Q: The target is cuticular glutathione peroxidase from Wuchereria bancrofti.

Target sequence: QLGPKIGKQFLKPKQCEITNQTVYDFHAQMLNGAQRSLTEYRNKVLLIVNVATYCAYTMQYRDFNPILGSNSNGTLNILGFPCNQFYLQEPAENHELLNGLKYVRPGHGWEPHKNMHIFGKLEVNGENDHPLYKFLKERCPPTVPVIGKRHQLIYDPIGTNDVIWNFEKFLVDKKGRPRYRFHPENWVQGTAVKPYIDELEREI

Starting binder: SDEEEDEELEKQIKKAEKYRKALKSATPEEKPKIKAKLQPLVDVLDKSDPANPLAKRLYILIYQAYTI

Co-folded model of the target and the binder:
Amino acid sequence: QLGPKIGKQFLKPKQCEITNQTVYDFHAQMLNGAQRSLTEYRNKVLLIVNVATYCAYTMQYRDFNPILGSNSNGTLNILGFPCNQFYLQEPAENHELLNGLKYVRPGHGWEPHKNMHIFGKLEVNGENDHPLYKFLKERCPPTVPVIGKRHQLIYDPIGTNDVIWNFEKFLVDKKGRPRYRFHPENWVQGTAVKPYIDELEREI
Amino acid sequence: SDEEEDEELEKQIKKAEKYRKALKSATPEEKPKIKAKLQPLVDVLDKSDPANPLAKRLYILIYQAYTI
Repeated sequence: QLGPKIGKQFLKPKQCEITNQTVYDFHAQMLNGAQRSLTEYRNKVLLIVNVATYCAYTMQYRDFNPILGSNSNGTLNILGFPCNQFYLQEPAENHELLNGLKYVRPGHGWEPHKNMHIFGKLEVNGENDHPLYKFLKERCPPTVPVIGKRHQLIYDPIGTNDVIWNFEKFLVDKKGRPRYRFHPENWVQGTAVKPYIDELEREI
Repeated sequence: SDEEEDEELEKQIKKAEKYRKALKSATPEEKPKIKAKLQPLVDVLDKSDPANPLAKRLYILIYQAYTI
């Protein structure tokens, strides 16, 4: 008996409230320290993911390249934002992060697909949450009603619309508007997200 | 067992610290040979409970060594 009622809540994304603001209003630091405007990703479906290398969900990195490869006629790009706020599971400094991915977790020579973009570490919750994540959380309701265990949450204050753990995902349409928010377990090797990617790819 | 895992992890941590020290003084030609010795430590880490603090310590030592 797999997939109880609580499991089904995790299998459906939350629908976001669309406004005139877009992700293109924001910048994020790259691993080398330079600032990158998200206007670089205009006209693309974006999957925005807060990531960590020492998490049980880190295995999801193995799914990103195949999903991007199977979208060869589409526009999908994945933006990964390392974050250490959940049980300190991203301890690497920016200059160490790619080696950790390549050689350690997932390891085995893993390299990002050309449309997988890994940024510098940022905060997604708390007093100093990055403006992009503040915007995403304002547009998209939380996927679950429970915030989690306080001692595992390395930030303050606790918000009711916080990102709940590593590998939470926001799907953004080709006009830069957040559309869906997915619980970390709402993934199934990307198959849970794919229908929504396809929907947004069909829009003009 | 937890005790067997801790003993194994402590052994690998000592190796990781040894290799990191060797890498700091290694020539560019020597580094690949030393870095090749890190892979068995990654294999041990993969079998370990990620909640074990020794596993996290080993993880950190390994990726730092790869960066030298």

A: Every structure and change in binding here is a prediction, not a measurement.

Q: Is the A55S, K56Y, T67N variant predicted to bind less or more avidly than the starting binder?

A: Far more avidly, making it the current lead. Y56 keeps lysine's hydrogen bonds and adds packing against target L88 and P91. S55 gains a hydrogen bond to target Y54, and N67 one to target E96's backbone. No mutation can be credited alone.

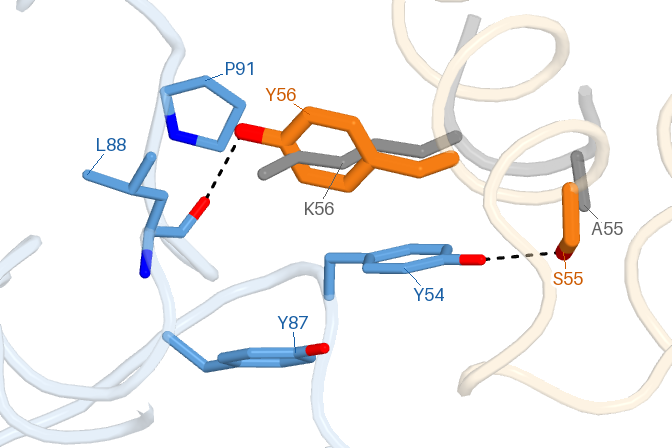
K56Y and A55S beside target Y54, Y87, L88 and P91, with old side chains gray, new ones orange and target residues blue. These views use one predicted model apiece and draw its polar contacts as dashes; a bond that most other predictions lack is treated as absent in the text.

Q: Does V42H represent a predicted improvement in binding?

A: No, a large regression. V42, in binder helix 2, rests against target V104, while the histidine variant cannot be placed reliably. A bigger, polar ring may suit that nonpolar contact poorly.

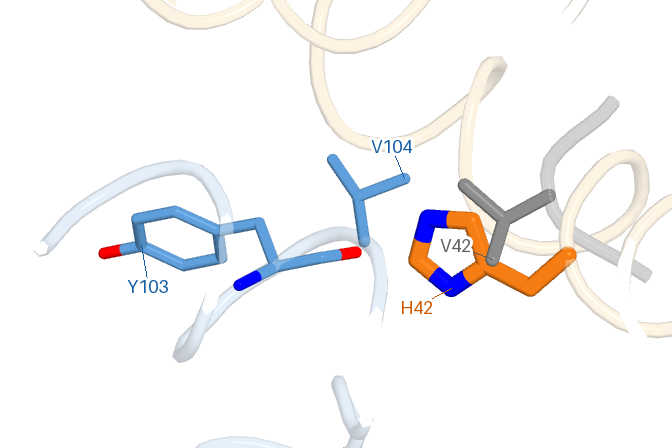
V42H beside target Y103 and V104.

Q: Is modelled binding enhanced by S55L?

A: No, essentially unaltered, so serine stays. Leucine cannot keep serine's hydrogen bond to target Y54 and only grazes it, though hydrogen bonds gained elsewhere may compensate.

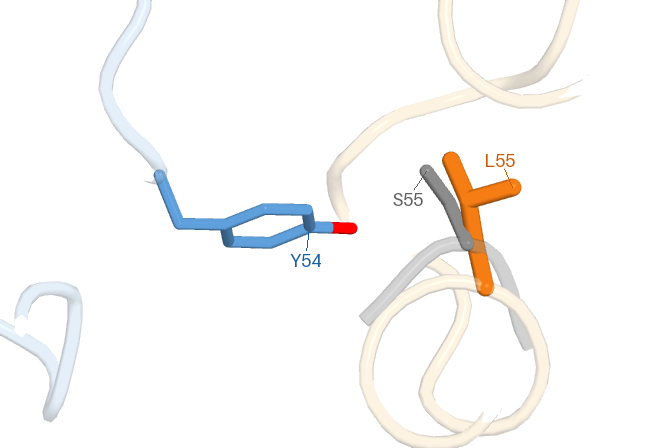
S55L beside target Y54.

Q: With V42M and Q64Y, is binding expected to be less or more avid?

A: Far less avid. Before, V42 meets target V104 and Q64 brushes target E96. With both enlarged, no dependable pose emerges, so contacts cannot show which is responsible.

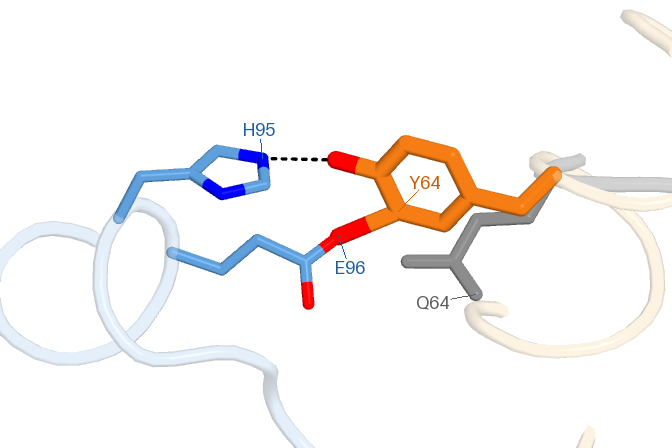
Q64Y near target H95 and E96, with the old binder laid onto the new pose.

Q: Do P50I and Y63W improve computed binding?

A: No, a slight regression. I50, in a binder loop, adds target C55. W63 reaches target T53, L97 and G100 but leaves P91, and binder N67 loses its hydrogen bond to target E96. Wider contact need not mean a better fit.

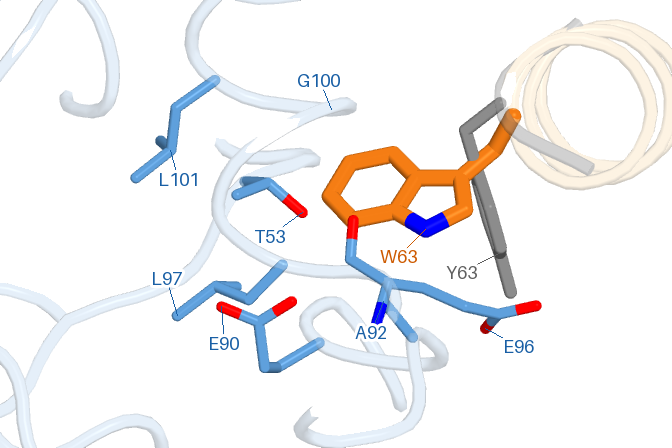
Y63W among target T53, A92, E96, L97 and G100.

Q: Is predicted binding enhanced by Y56F with N67Q?

A: No, greatly diminished, with no trustworthy pose. F56 lacks the hydroxyl that probably bonds to target L88's backbone, and Q67 lengthens a side chain that bonded to target E96 and N99. Either could matter.

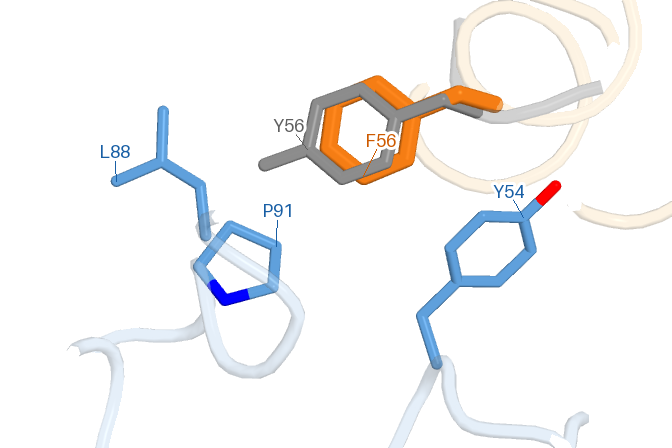
Y56F beside target Y54, L88 and P91.

Q: Is the N67S variant expected to bind less or more avidly than the current lead?

A: More avidly, and it is carried forward. Near the end of binder helix 3, serine keeps the hydrogen bond to target N99 but drops the one to E96's backbone. Binder Y59 and Y66 gain hydrogen bonds to target T53 and N99, respectively, while S55 loses its own. The smaller residue may let the helix settle better.

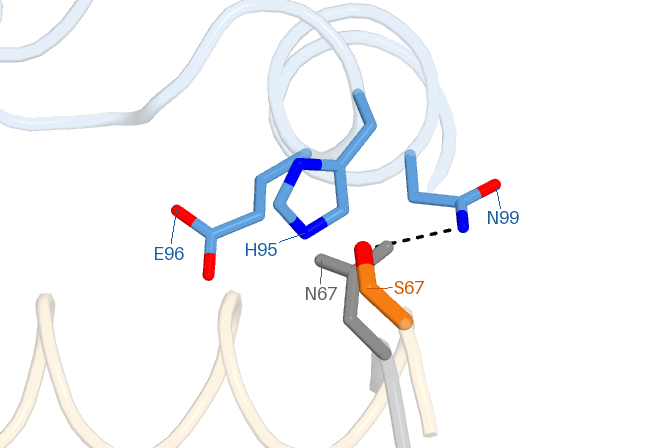
N67S beside target H95, E96 and N99.

Q: Do Y63L and Q64R represent an improvement in modelled binding?

A: Yes, a slight one, and both join the current lead. L63 still lies against target P91, A92 and E96, without tyrosine's hydrogen bond to A92. Positively charged R64 forms a salt bridge with target E96, which may offset that loss.

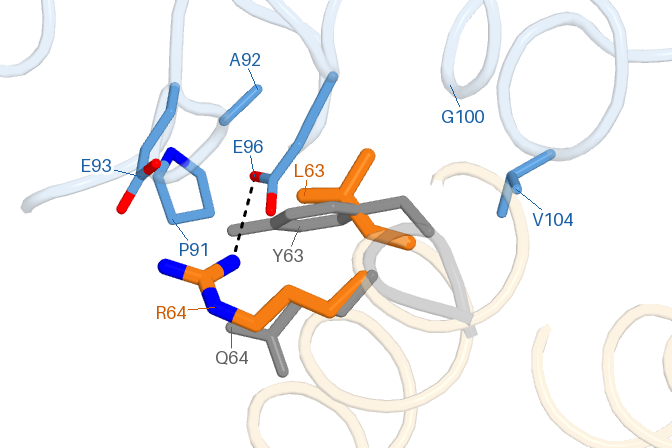
Y63L and Q64R beside target P91, A92, E93 and E96.

Q: Does I60W enhance predicted binding?

A: No, it diminishes it. I60 sits against target P91, which tryptophan hardly reaches. Binder Y56 also loses packing with target L88, and L63 with target E96, suggesting that the bulky ring unsettles its neighbours.

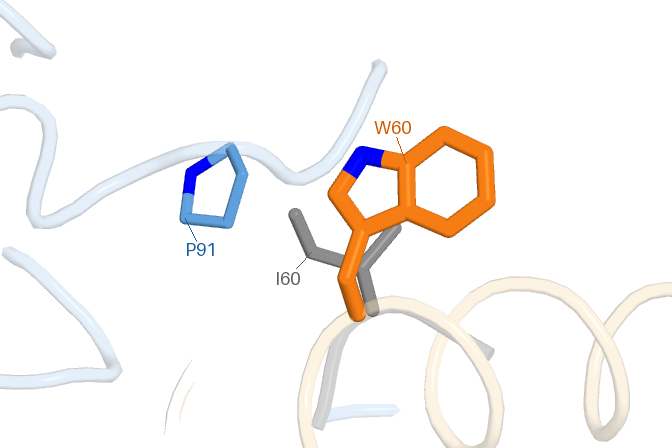
I60W beside target P91.

Q: Do I60V and S67N make computed binding less or more avid?

A: Less avid. V60 still meets target P91 and N67 still bonds to target N99, but binder Y56 and L63 lose some packing. Restoring asparagine undoes an earlier gain, so valine may not be the cause.

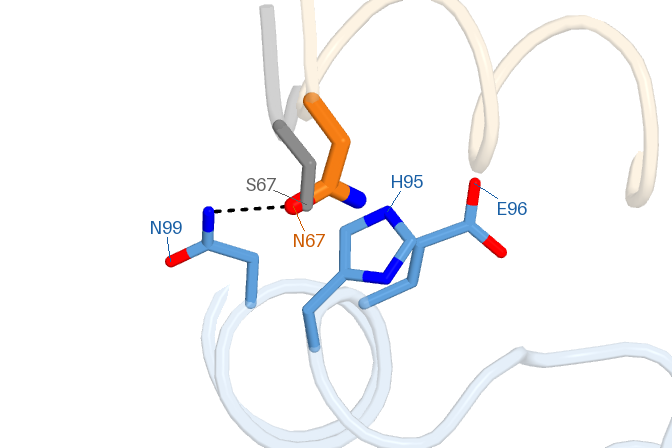
S67N beside target H95, E96 and N99.

Q: Is Y59R with Y66L a predicted improvement?

A: No, a large regression, and the pose shifts. Y59 bonds to target T53 and nestles among Y54, P91, V104 and R105; arginine keeps only Y54. L66 loses tyrosine's contact with target V104. Both rings plausibly help seat the helix.

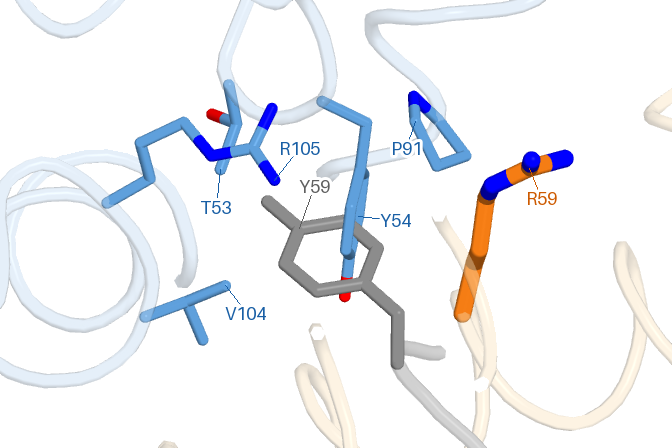
Y59R among target T53, Y54, P91, V104 and R105.

Q: Is modelled binding enhanced by Y59M alone?

A: No, sharply diminished. Methionine retains target Y54 and P91 but loses T53, V104 and R105, while binder P50 and Y56 lose their backbone hydrogen bonds to target Y54. This trial isolates binder Y59, whose broad ring and hydroxyl appear to anchor the interface.

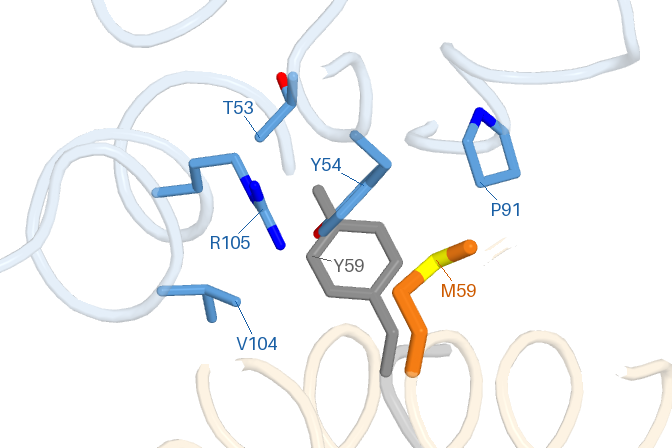
Y59M among target T53, Y54, P91, V104 and R105.

Q: Is the Y56V, L63A, R64Q variant predicted to bind less or more avidly?

A: Far less avidly. V56 loses target L88 and P91, A63 only skims the surface, and neutral Q64 gives up the salt bridge to target E96. All three side chains shrink together, so their costs cannot be separated.

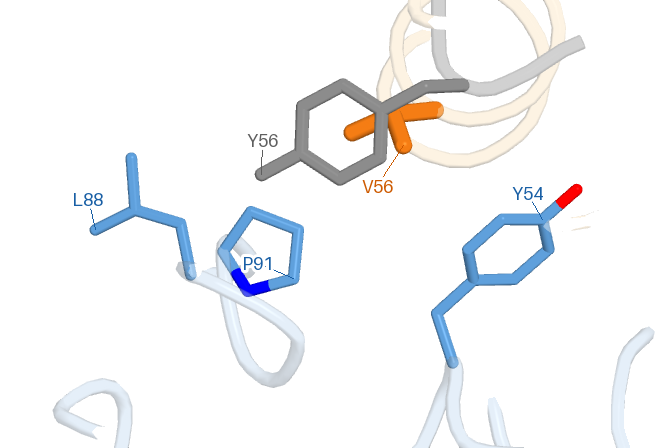
Y56V beside target Y54, L88 and P91.

Q: Do S55W and Y56L improve expected binding?

A: No, it regresses badly. W55 leans on target Y54, which serine only grazed, but L56 loses tyrosine's hydrogen bonds and scarcely meets target P91. Binder Y59 loses contacts too. A ring at 55 apparently does not replace one at 56.

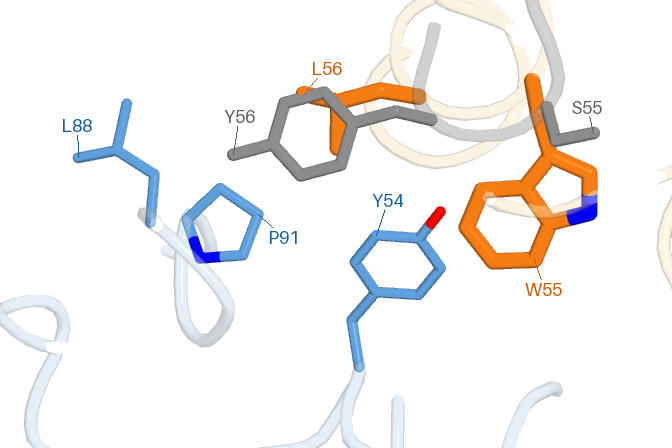
Y56L and S55W beside target Y54, L88 and P91.

Q: Is computed binding enhanced by P50F?

A: No, essentially unaltered, so proline stays. F50 keeps the backbone hydrogen bond and packing with target Y54 and adds C55 and R105. The contacts do not explain why this brings no gain.

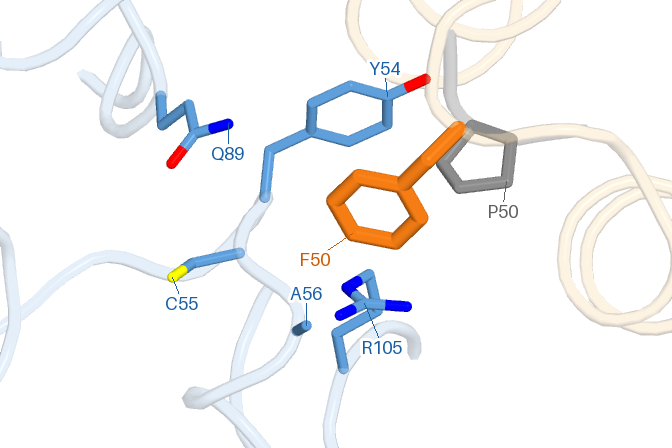
P50F beside target Y54, C55 and R105.

Q: With S1N and L38F, is predicted binding less or more avid?

A: Less avid. Neither the binder's first residue nor position 38 in helix 2 steadily touches the target, before or after. Binder Y56 and L63 lose some packing, but the contacts do not reveal why.

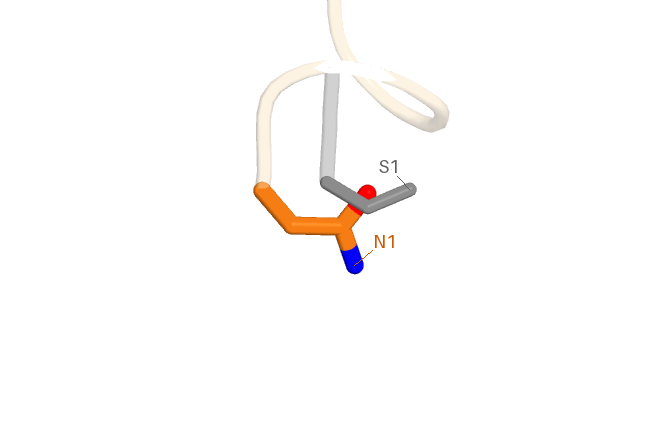
S1N, with no target residue close enough to be drawn.

Q: Do P50I, R64Q and S67N represent an improvement in modelled binding?

A: No, it is neither better nor worse, and the current lead stands. Q64 loses the salt bridge to target E96, while N67 bonds to that residue's backbone and I50 adds target C55. Gains and losses may cancel.

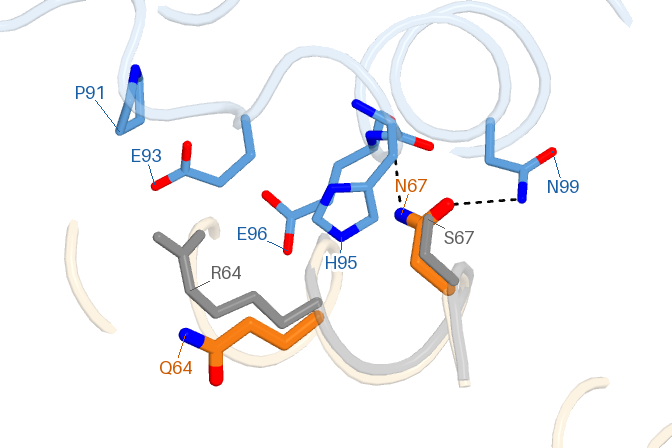
S67N and R64Q beside target H95, E96 and N99.

Q: Which design is best overall?

A: The one carrying A55S, K56Y, Y63L, Q64R and T67S. It is predicted to bind far better than the start, with a confidently modelled interface.

Its sequence: SDEEEDEELEKQIKKAEKYRKALKSATPEEKPKIKAKLQPLVDVLDKSDPANPLSYRLYILILRAYSI

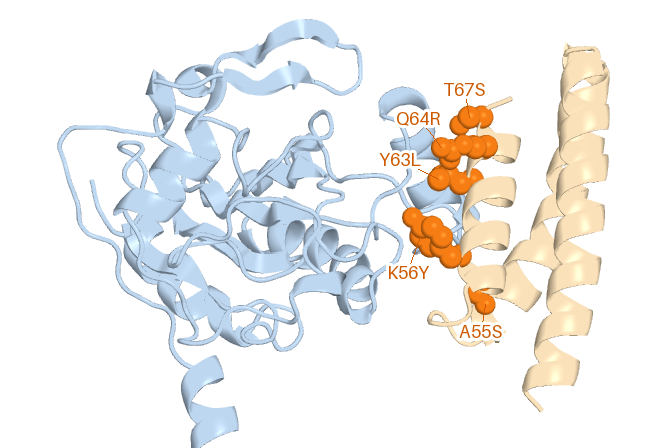
The final complex, with the target pale blue, the binder pale orange and side chains that differ from the start as orange spheres.

Q: What does this target want from a binder?

A: The predictions favor tyrosines at 56 and 59 of binder helix 3, their rings against target Y54 and P91, with hydrogen bonds to target L88's backbone and T53. Around them, they favor keeping isoleucine at 60 against target P91, and valine at 42 and tyrosine at 66 against target V104, though 66 is never changed alone. Small, polar serine at 67 suits target N99. Leucine at 63 with arginine at 64, facing target E96, helps slightly.

Binder positions 50 and 55 tolerate some change. The predictions argue against histidine at 42, tryptophan at 60 and replacing tyrosine 56 or 59: every variant of a lead that gives up either tyrosine fares far worse.